# An antibody Fv against a DUF86 domain-containing protein

The starting design was an antibody Fv whose heavy chain (HC) and light chain (LC) sat together on a largely helical surface of a DUF86 domain-containing protein from Euryarchaeota. Every structure here, and every gain, loss or tie, was estimated by computation rather than measured.

Target: MDVLNNIVTSLDDLISAIENDGSCKEKQVGFTKSIEMAWEAYSKGKIDTKIAALPKVMYIYATQELPKEIENQDLSKVLRDLKQFKNTMKHAVEPSYK

Starting design: VH: QVQLVQSGAEVKKPGSSVKVSCKASGGSFSSFLYHWVRQAPGQGLEYLGYIILHAGYINYNEKFKGRVTITADKSTSTAYMELSSLRSEDTAVYYCARGTDYDPANPFDYWGQGTMVTVSS VL: DVVMTQSPLSLPVTLGQPASISCRSSQSVELLKGINELYWFQQRPGQSPRRLIYKASNRDSGVPDRFSGSGSGTDFTLKISRVEAEDVGVYYCMQGARYTSTFGQGTKLEIK

The predicted pose of the binder on its target:
Amino acid sequence: MDVLNNIVTSLDDLISAIENDGSCKEKQVGFTKSIEMAWEAYSKGKIDTKIAALPKVMYIYATQELPKEIENQDLSKVLRDLKQFKNTMKHAVEPSYK
Amino acid sequence: QVQLVQSGAEVKKPGSSVKVSCKASGGSFSSFLYHWVRQAPGQGLEYLGYIILHAGYINYNEKFKGRVTITADKSTSTAYMELSSLRSEDTAVYYCARGTDYDPANPFDYWGQGTMVTVSS
Amino acid sequence: DVVMTQSPLSLPVTLGQPASISCRSSQSVELLKGINELYWFQQRPGQSPRRLIYKASNRDSGVPDRFSGSGSGTDFTLKISRVEAEDVGVYYCMQGARYTSTFGQGTKLEIK
């Protein structure tokens, strides 16, 4: 459900906002909040192993680096990073390899 | 158990490049996250950056932006760090490290043996 | 970047006596409430670093119970209850709470 869908939806909304008009702060806050909720649930053991691959890296990026990138207005870098994180998420939620 | 095996020592001239490899081997599956750290002679540890092996995502210390390139080969569980425009100040032991298998974002529980890179004329 | 400051930088200790190393960060390393991204490493002479403590207070597997970590926010301590000869080396703290990880300067532990 739910946590992953919220992340994907908010990420897609943010990417779209940047691609279409650049007015993205509200969408960035929404995306960051979806990541914060997922991280909190994971750290409290409320989310199963499928989401355990949601990396600390993504949390740090969304809460710390992404706001700085947007403030610096390097939107091509922001889009590249967001699309890379979307791809990373797809791989992280697939069944564990090995 | 996991072992990180790095490539051998290098002696380089100023202005050249070096590429250090780090291969995971042993009885467990590959780490998702490889970190690079260096240590100049008699000095402390300095963080360079990381790669998420599975996704190819890269982050590096802005101090080295433009000179460091981190890559990986997923099929061989090998990470690479390349440092260009070498200077004598880049003389250091270069280490790779990774997180645990059960929490790949938990940093630095396994370290490679280090690769000495000496930059001299 | 978050600056990690260790104290002391040189720590001569008598065998069997306790040792204590302080690590202070310029900003909180608490990533979420109750989770401090603070790590301790030991580097014996001529060797690669070895992680001792993760997330401020958790000992790694195989680390003797004479090592303990404590602290929160910006102020952390590594303690060795009884120093043994094999504990000689340099100890580093590191934060993993920011986009770029940073290390303290190191504390060289020596036997008097």

Numbering is sequential along each chain, and residues not marked HC or LC belong to the target.

HC L33, HC Y50, HC I52 and HC Y57 surrounded V57, while HC H54 and HC A55 reached H91 and T88. Around K56, LC E37 formed a salt bridge and LC G96 a backbone hydrogen bond. LC L31 and LC L32 together covered W39, Y59 and I60.

## Contacts around F85 and I60

Round 1 changed HC Y to R at position 57, where the tyrosine lay against V57, Q84 and F85. Predicted binding was about the same, and the start remained the running best. The arginine met Y61 and Q84 and formed a salt bridge with D81, but both this position and HC I52 lost V57, perhaps offsetting the gain.

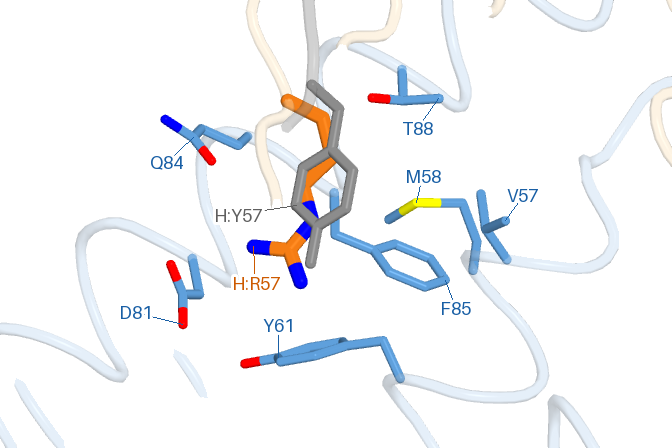
HC Y to R at position 57 near Y61, D81 and F85, with the old side chain gray, the new one orange and target residues blue. In every panel, a dashed line is a polar contact in that particular model; some don't hold up in repeat predictions, and the text doesn't count them.

In round 2, LC L became I at position 31. The leucine had touched K56, Y59 and I60. The variant was expected to bind about as well and was set aside. Isoleucine preserved a backbone hydrogen bond to Y59 but lost the packing, so the contacts did not explain the tie.

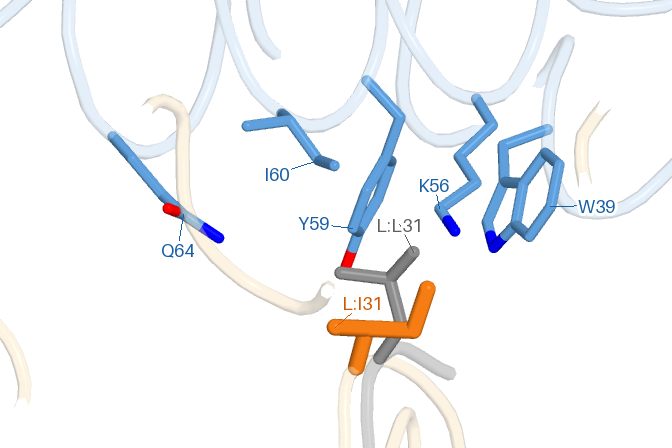
LC L to I at position 31, beside K56, Y59 and I60.

Round 3 changed LC Y to P at position 99. The tyrosine had rested on I60, Y61 and E65, with a backbone hydrogen bond to Q64. This design was expected to be a stronger binder and became the running best. Proline retained only I60 and E65. Since its ring restricts the backbone, it may have helped by holding CDR-L3 in a suitable shape.

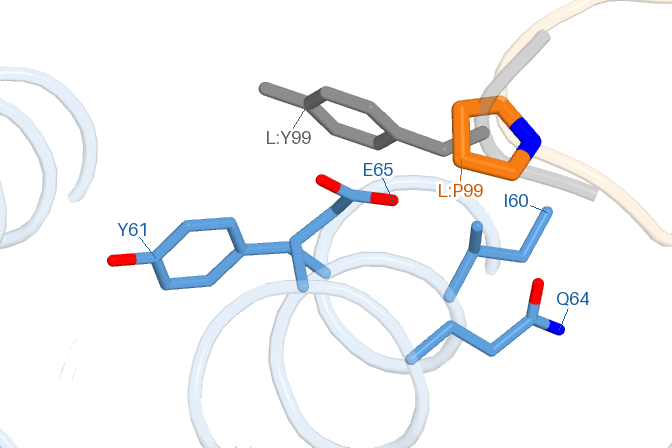
LC Y to P at position 99, with I60, Y61, Q64 and E65.

## Small residues beside Q84 and Q64

Round 4 took HC G to A at position 56, which grazed Q84. Expected binding held level, and glycine stayed. Alanine made the same glancing contact, suggesting that its methyl group found little to do.

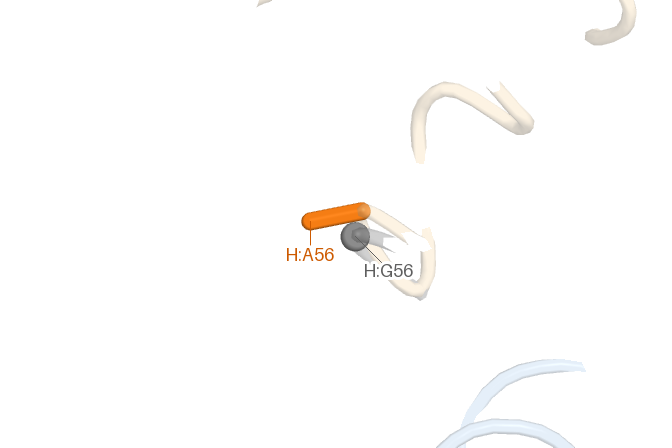
HC G to A at position 56, with no target residue near enough to draw.

The edit in round 5 was LC A to L at position 97, whose backbone hydrogen-bonded to Q64. A far weaker binder was expected, and the edit was dropped. The variant could not be placed reliably on the target. Leucine may have been too bulky where the backbone approached so closely.

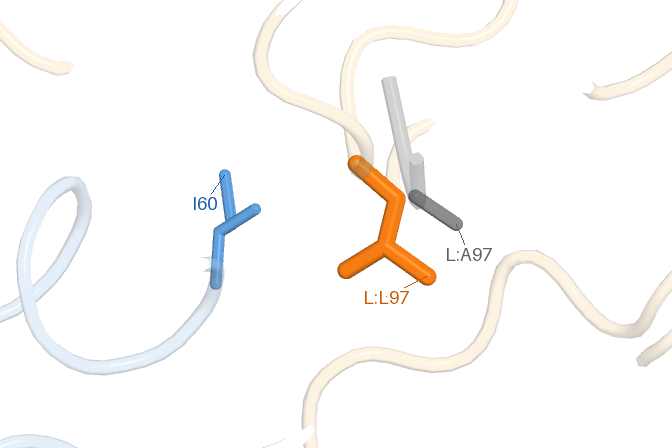
LC A to L at position 97, near I60.

## The heavy-chain loops from Y42 to D81

Round 6 changed HC Y to D at position 102, which only brushed A52. Predicted strength was essentially unchanged, and the running best stood. The aspartate found no lasting partner, and new contacts from HC D103 to Y42 and HC A105 to A53 apparently brought little net benefit.

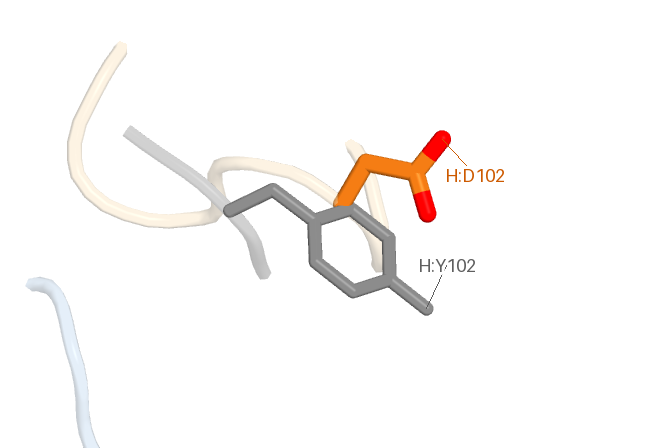
HC Y to D at position 102, with the old binder laid onto the new pose and no target residue close enough to show.

In round 7, HC P became L at position 104, where proline touched W39, Y42 and A52. The variant was expected to be a comparable binder and was not kept. Leucine lost A52 but held both aromatic residues, which seemed to accept either nonpolar partner.

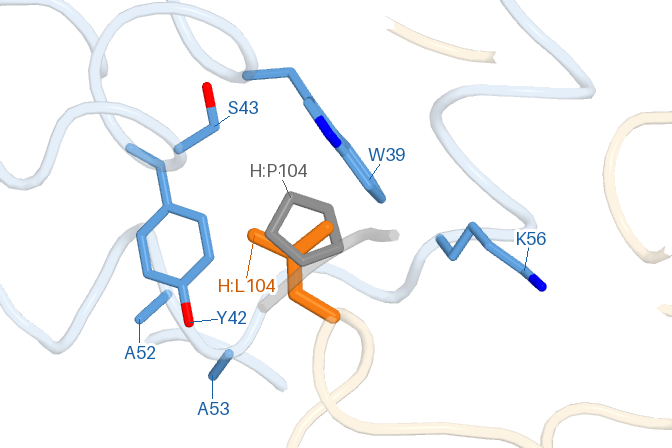
HC P to L at position 104, near W39, Y42 and A52.

Round 8 combined three HC edits: H to L at position 54, Y to R at position 57 and Y to D at position 102. In the running best, the old residues touched H91, F85 and, faintly, A52, respectively. The combination was expected to be a stronger binder, and all three were carried forward.

HC L54 settled against the target's I51 and L54, with a backbone hydrogen bond to T88. HC R57 lay on Y61 and F85 and formed salt bridges with both E65 and D81, while HC D102 skimmed Y42. Nearby, HC D103 hydrogen-bonded to Y42, and HC A105 met A53 and K56. The arginine and aspartate had each been neutral alone, so the gain could have come from the leucine or from cooperation among the edits.

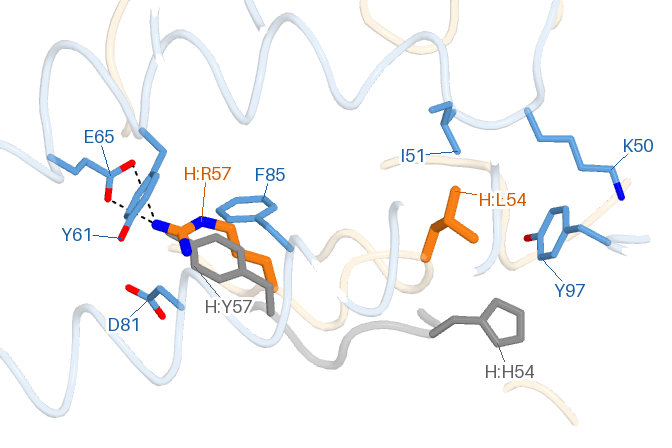
HC Y to R at position 57 and H to L at position 54, with I51, Y61, E65, D81 and F85.

## Around Y42 and K56

Round 9 changed HC D to E at position 103, where aspartate leaned on Y42 and hydrogen-bonded to it. The result was expected to be a weaker binder, so aspartate stayed. Glutamate made no stable contact, its extra methylene perhaps carrying the same charge out of position.

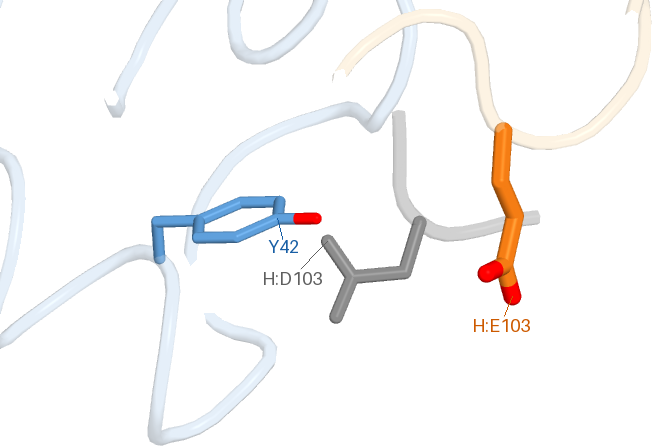
HC D to E at position 103, beside Y42.

Round 10 took HC P to Y at position 107, at the fringe of K56. Predicted binding weakened, and the edit was discarded. The new ring met K56, and LC Y39 gained a hydrogen bond to that lysine, but HC A105 lost A53 and LC L32 lost E36. Replacing proline may have disturbed the loop more than the added contacts could repay.

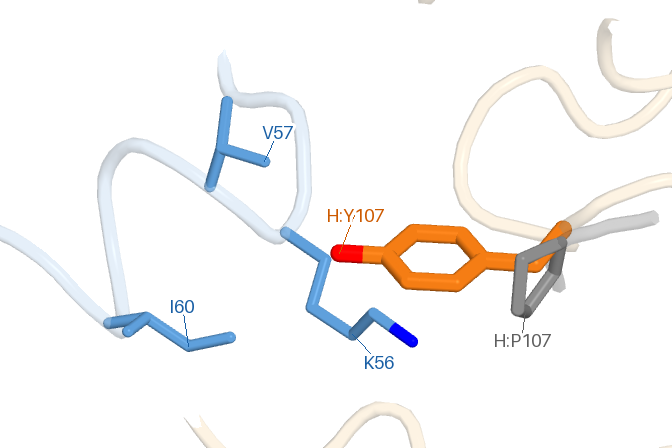
HC P to Y at position 107, with K56, V57 and I60.

Round 11 joined HC L to H at position 54, HC D to T at position 102 and LC G to S at position 96. The leucine had engaged the target's I51, L54 and T88, the aspartate had grazed Y42, and the glycine backbone had bonded to K56. This set was expected to be a weaker binder and was not adopted. Serine added a hydrogen bond to K56, but neither histidine nor threonine held a contact. Lost hydrophobic packing was a plausible cause, though no edit was isolated.

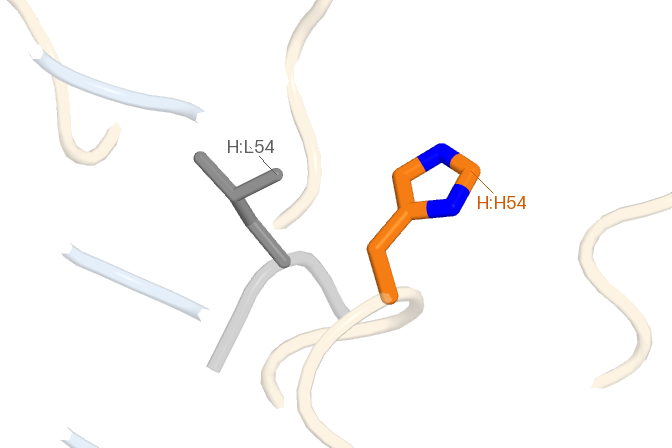
HC L to H at position 54, with the old binder laid onto the new pose and no target residue within drawing range.

## CDR-H2 and the light-chain loops

Round 12 made three edits: HC R to A at position 57, LC L to E at position 31 and LC A to V at position 97. The arginine had paired with E65 and D81, the leucine had covered W39, Y59 and I60, and the alanine backbone had bonded to Q64. The variant was expected to be a much weaker binder and was rejected. No dependable arrangement emerged. Lost salt bridges, charge on a nonpolar patch or crowding near Q64 could each have contributed.

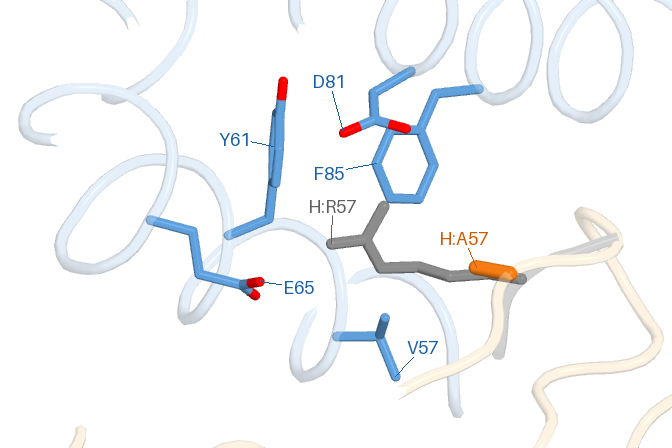
HC R to A at position 57 near Y61, E65, D81 and F85, with the variant laid onto the earlier design's pose.

Round 13 combined HC G to P at position 56, LC L to F at position 31 and LC Y to R at position 39. The glycine had brushed Q84 and the tyrosine K56, while the leucine lay on W39, Y59 and I60. Expected binding fell sharply, leaving the running best in place. With no trustworthy model of the complex, the cause stayed open: a strained backbone, an oversized ring and repulsion from K56 were all possible.

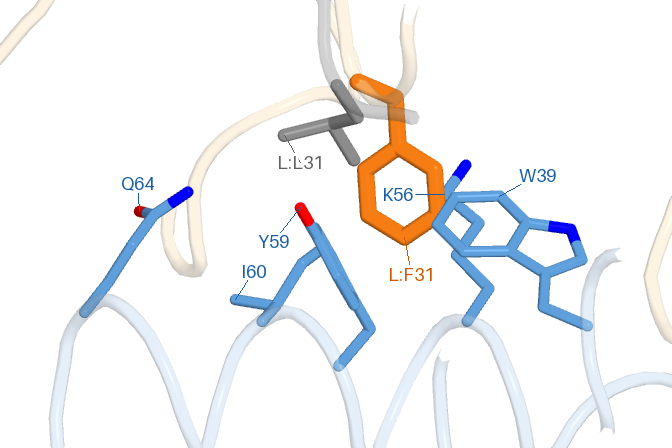
LC L to F at position 31 near W39, Y59 and I60, with the variant laid onto the earlier design's pose.

## Between E65 and D81

Round 14 returned HC R to Y at position 57, where arginine touched Y61, F85, E65 and D81. A weaker binder was expected, and arginine was retained. Tyrosine merely skimmed Y61 and Q84, without salt bridges. These two residues had tied in round 1, when arginine paired only with D81, so its advantage may have depended on reaching both acids.

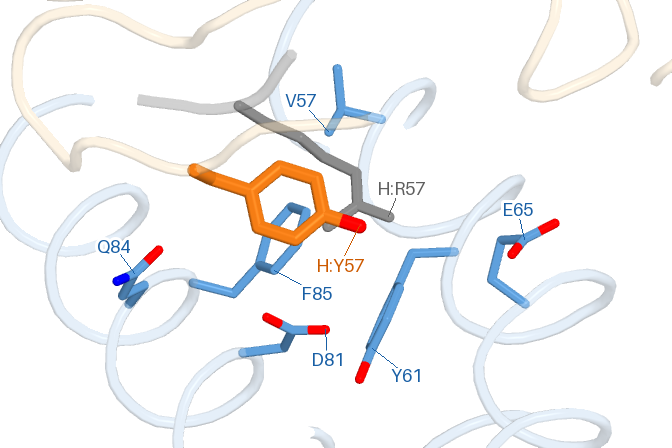
HC R to Y at position 57, with Y61, E65, D81 and Q84.

Round 15 repeated HC R to Y at position 57, adding HC S to E at position 31 and HC A to V at position 105. The arginine had bridged both acids, the serine had grazed K50, and the alanine had touched A53 and K56. The trio was expected to be a weaker binder and was left behind. Tyrosine packed against V57, Q84 and F85, glutamate stayed marginal, and valine kept the packing but lost a backbone hydrogen bond to K56. The missing salt bridges probably contributed.

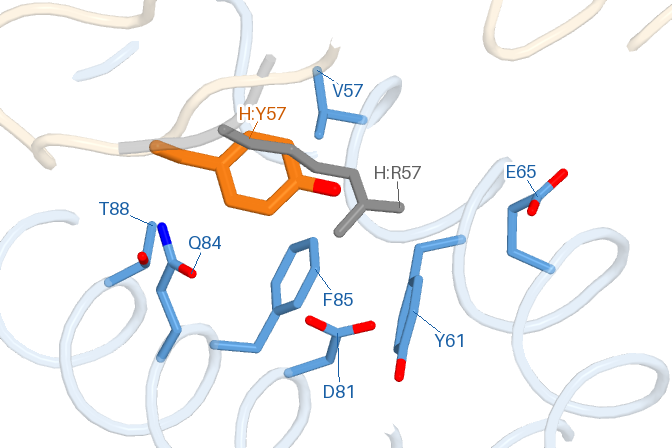
HC R to Y at position 57, with V57, E65, D81, Q84 and F85.

Round 16 tried HC R to W at position 57, again replacing the partner of E65 and D81. Predicted binding declined, so arginine remained. Tryptophan covered Y61, Q84 and F85, but the Fv shifted and CDR-H3 lost contacts with Y42, A53 and K56. A larger ring apparently could not substitute for charge pairing.

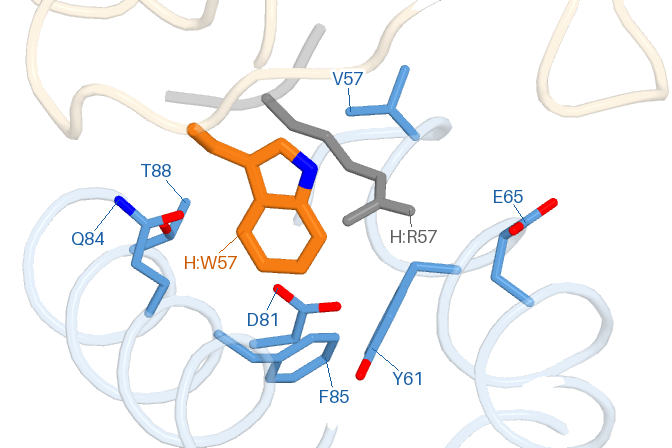
HC R to W at position 57, among Y61, E65, D81, Q84 and F85.

## The surface around A53

In round 17, HC I became F at position 52, where isoleucine touched V57. The design was expected to be a stronger binder and took over as the running best. Phenylalanine spread across the target's I51, A53, L54 and V57. This broader nonpolar contact likely outweighed losses elsewhere, including the hydrogen bond from HC D103 to Y42.

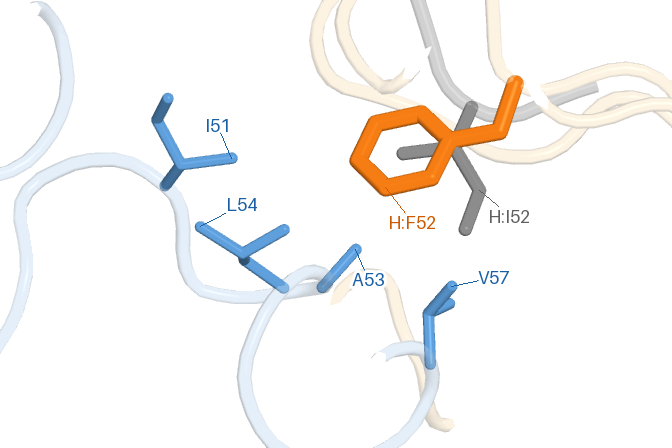
HC I to F at position 52, with the target's I51, A53, L54 and V57.

Round 18 combined HC A to V at position 105, LC R to F at position 98 and LC P to L at position 99. The alanine had engaged A53 and K56, the arginine had brushed I60 and Q64, and the proline had rested on I60 and E65. Expected to be a weaker binder, the variant was not kept. Valine added Y42 but lost the backbone bond to K56, phenylalanine met Q64, and leucine held only E65. HC R57 also left Y61. Altered loop shapes might have been responsible, but the edits could not be separated.

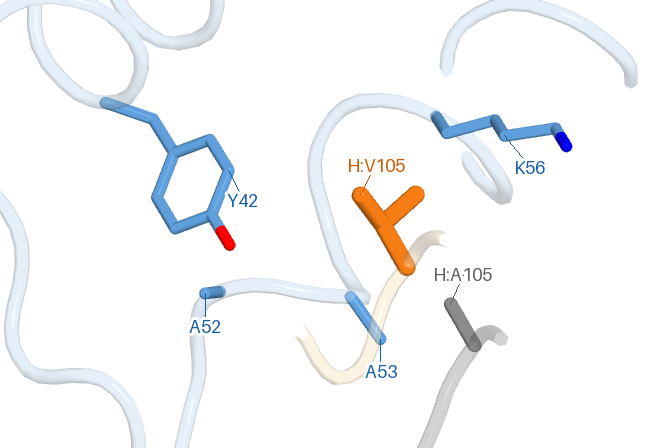
HC A to V at position 105, with Y42, A52, A53 and K56.

## The whole interface

The overall best came from round 17 and was expected to be a far stronger binder than the start, with a confidently modelled interface. It carried HC I to F at position 52, H to L at position 54, Y to R at position 57 and Y to D at position 102, plus LC Y to P at position 99.

Final design: VH: QVQLVQSGAEVKKPGSSVKVSCKASGGSFSSFLYHWVRQAPGQGLEYLGYIFLLAGRINYNEKFKGRVTITADKSTSTAYMELSSLRSEDTAVYYCARGTDDDPANPFDYWGQGTMVTVSS VL: DVVMTQSPLSLPVTLGQPASISCRSSQSVELLKGINELYWFQQRPGQSPRRLIYKASNRDSGVPDRFSGSGSGTDFTLKISRVEAEDVGVYYCMQGARPTSTFGQGTKLEIK

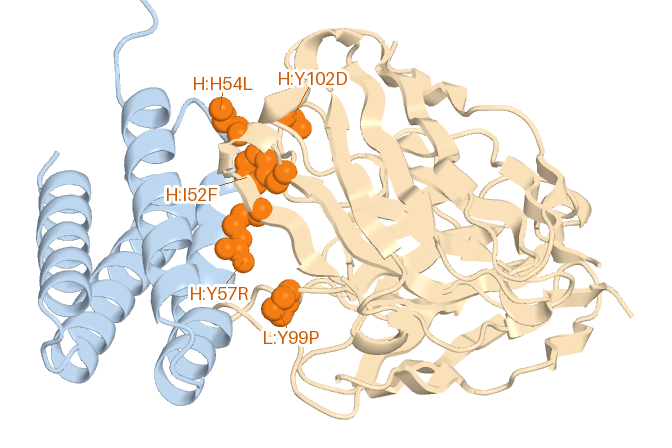
The final complex, with the target pale blue, the binder pale orange and side chains that differ from the start as orange spheres.

The predictions favored nonpolar cover for the target's I51, A53, L54 and V57, supplied by an aromatic ring at HC 52 alongside leucines at HC 33 and HC 54. They favored arginine at HC 57 when it reached both E65 and D81, despite the nearby positive charge of K77. Proline was preferred at LC 99, while LC L31 and LC L32 covered W39, Y59 and I60. K56 was held by the charge of LC E37 and the backbones of LC G96 and HC A105.

They disfavored bulk at LC 97, a longer acid at HC 103, tyrosine in place of HC P107, and aromatic replacements for the doubly paired arginine. Added contacts did not reliably improve predicted binding, which seemed to depend on matching the local chemistry while preserving loop shape.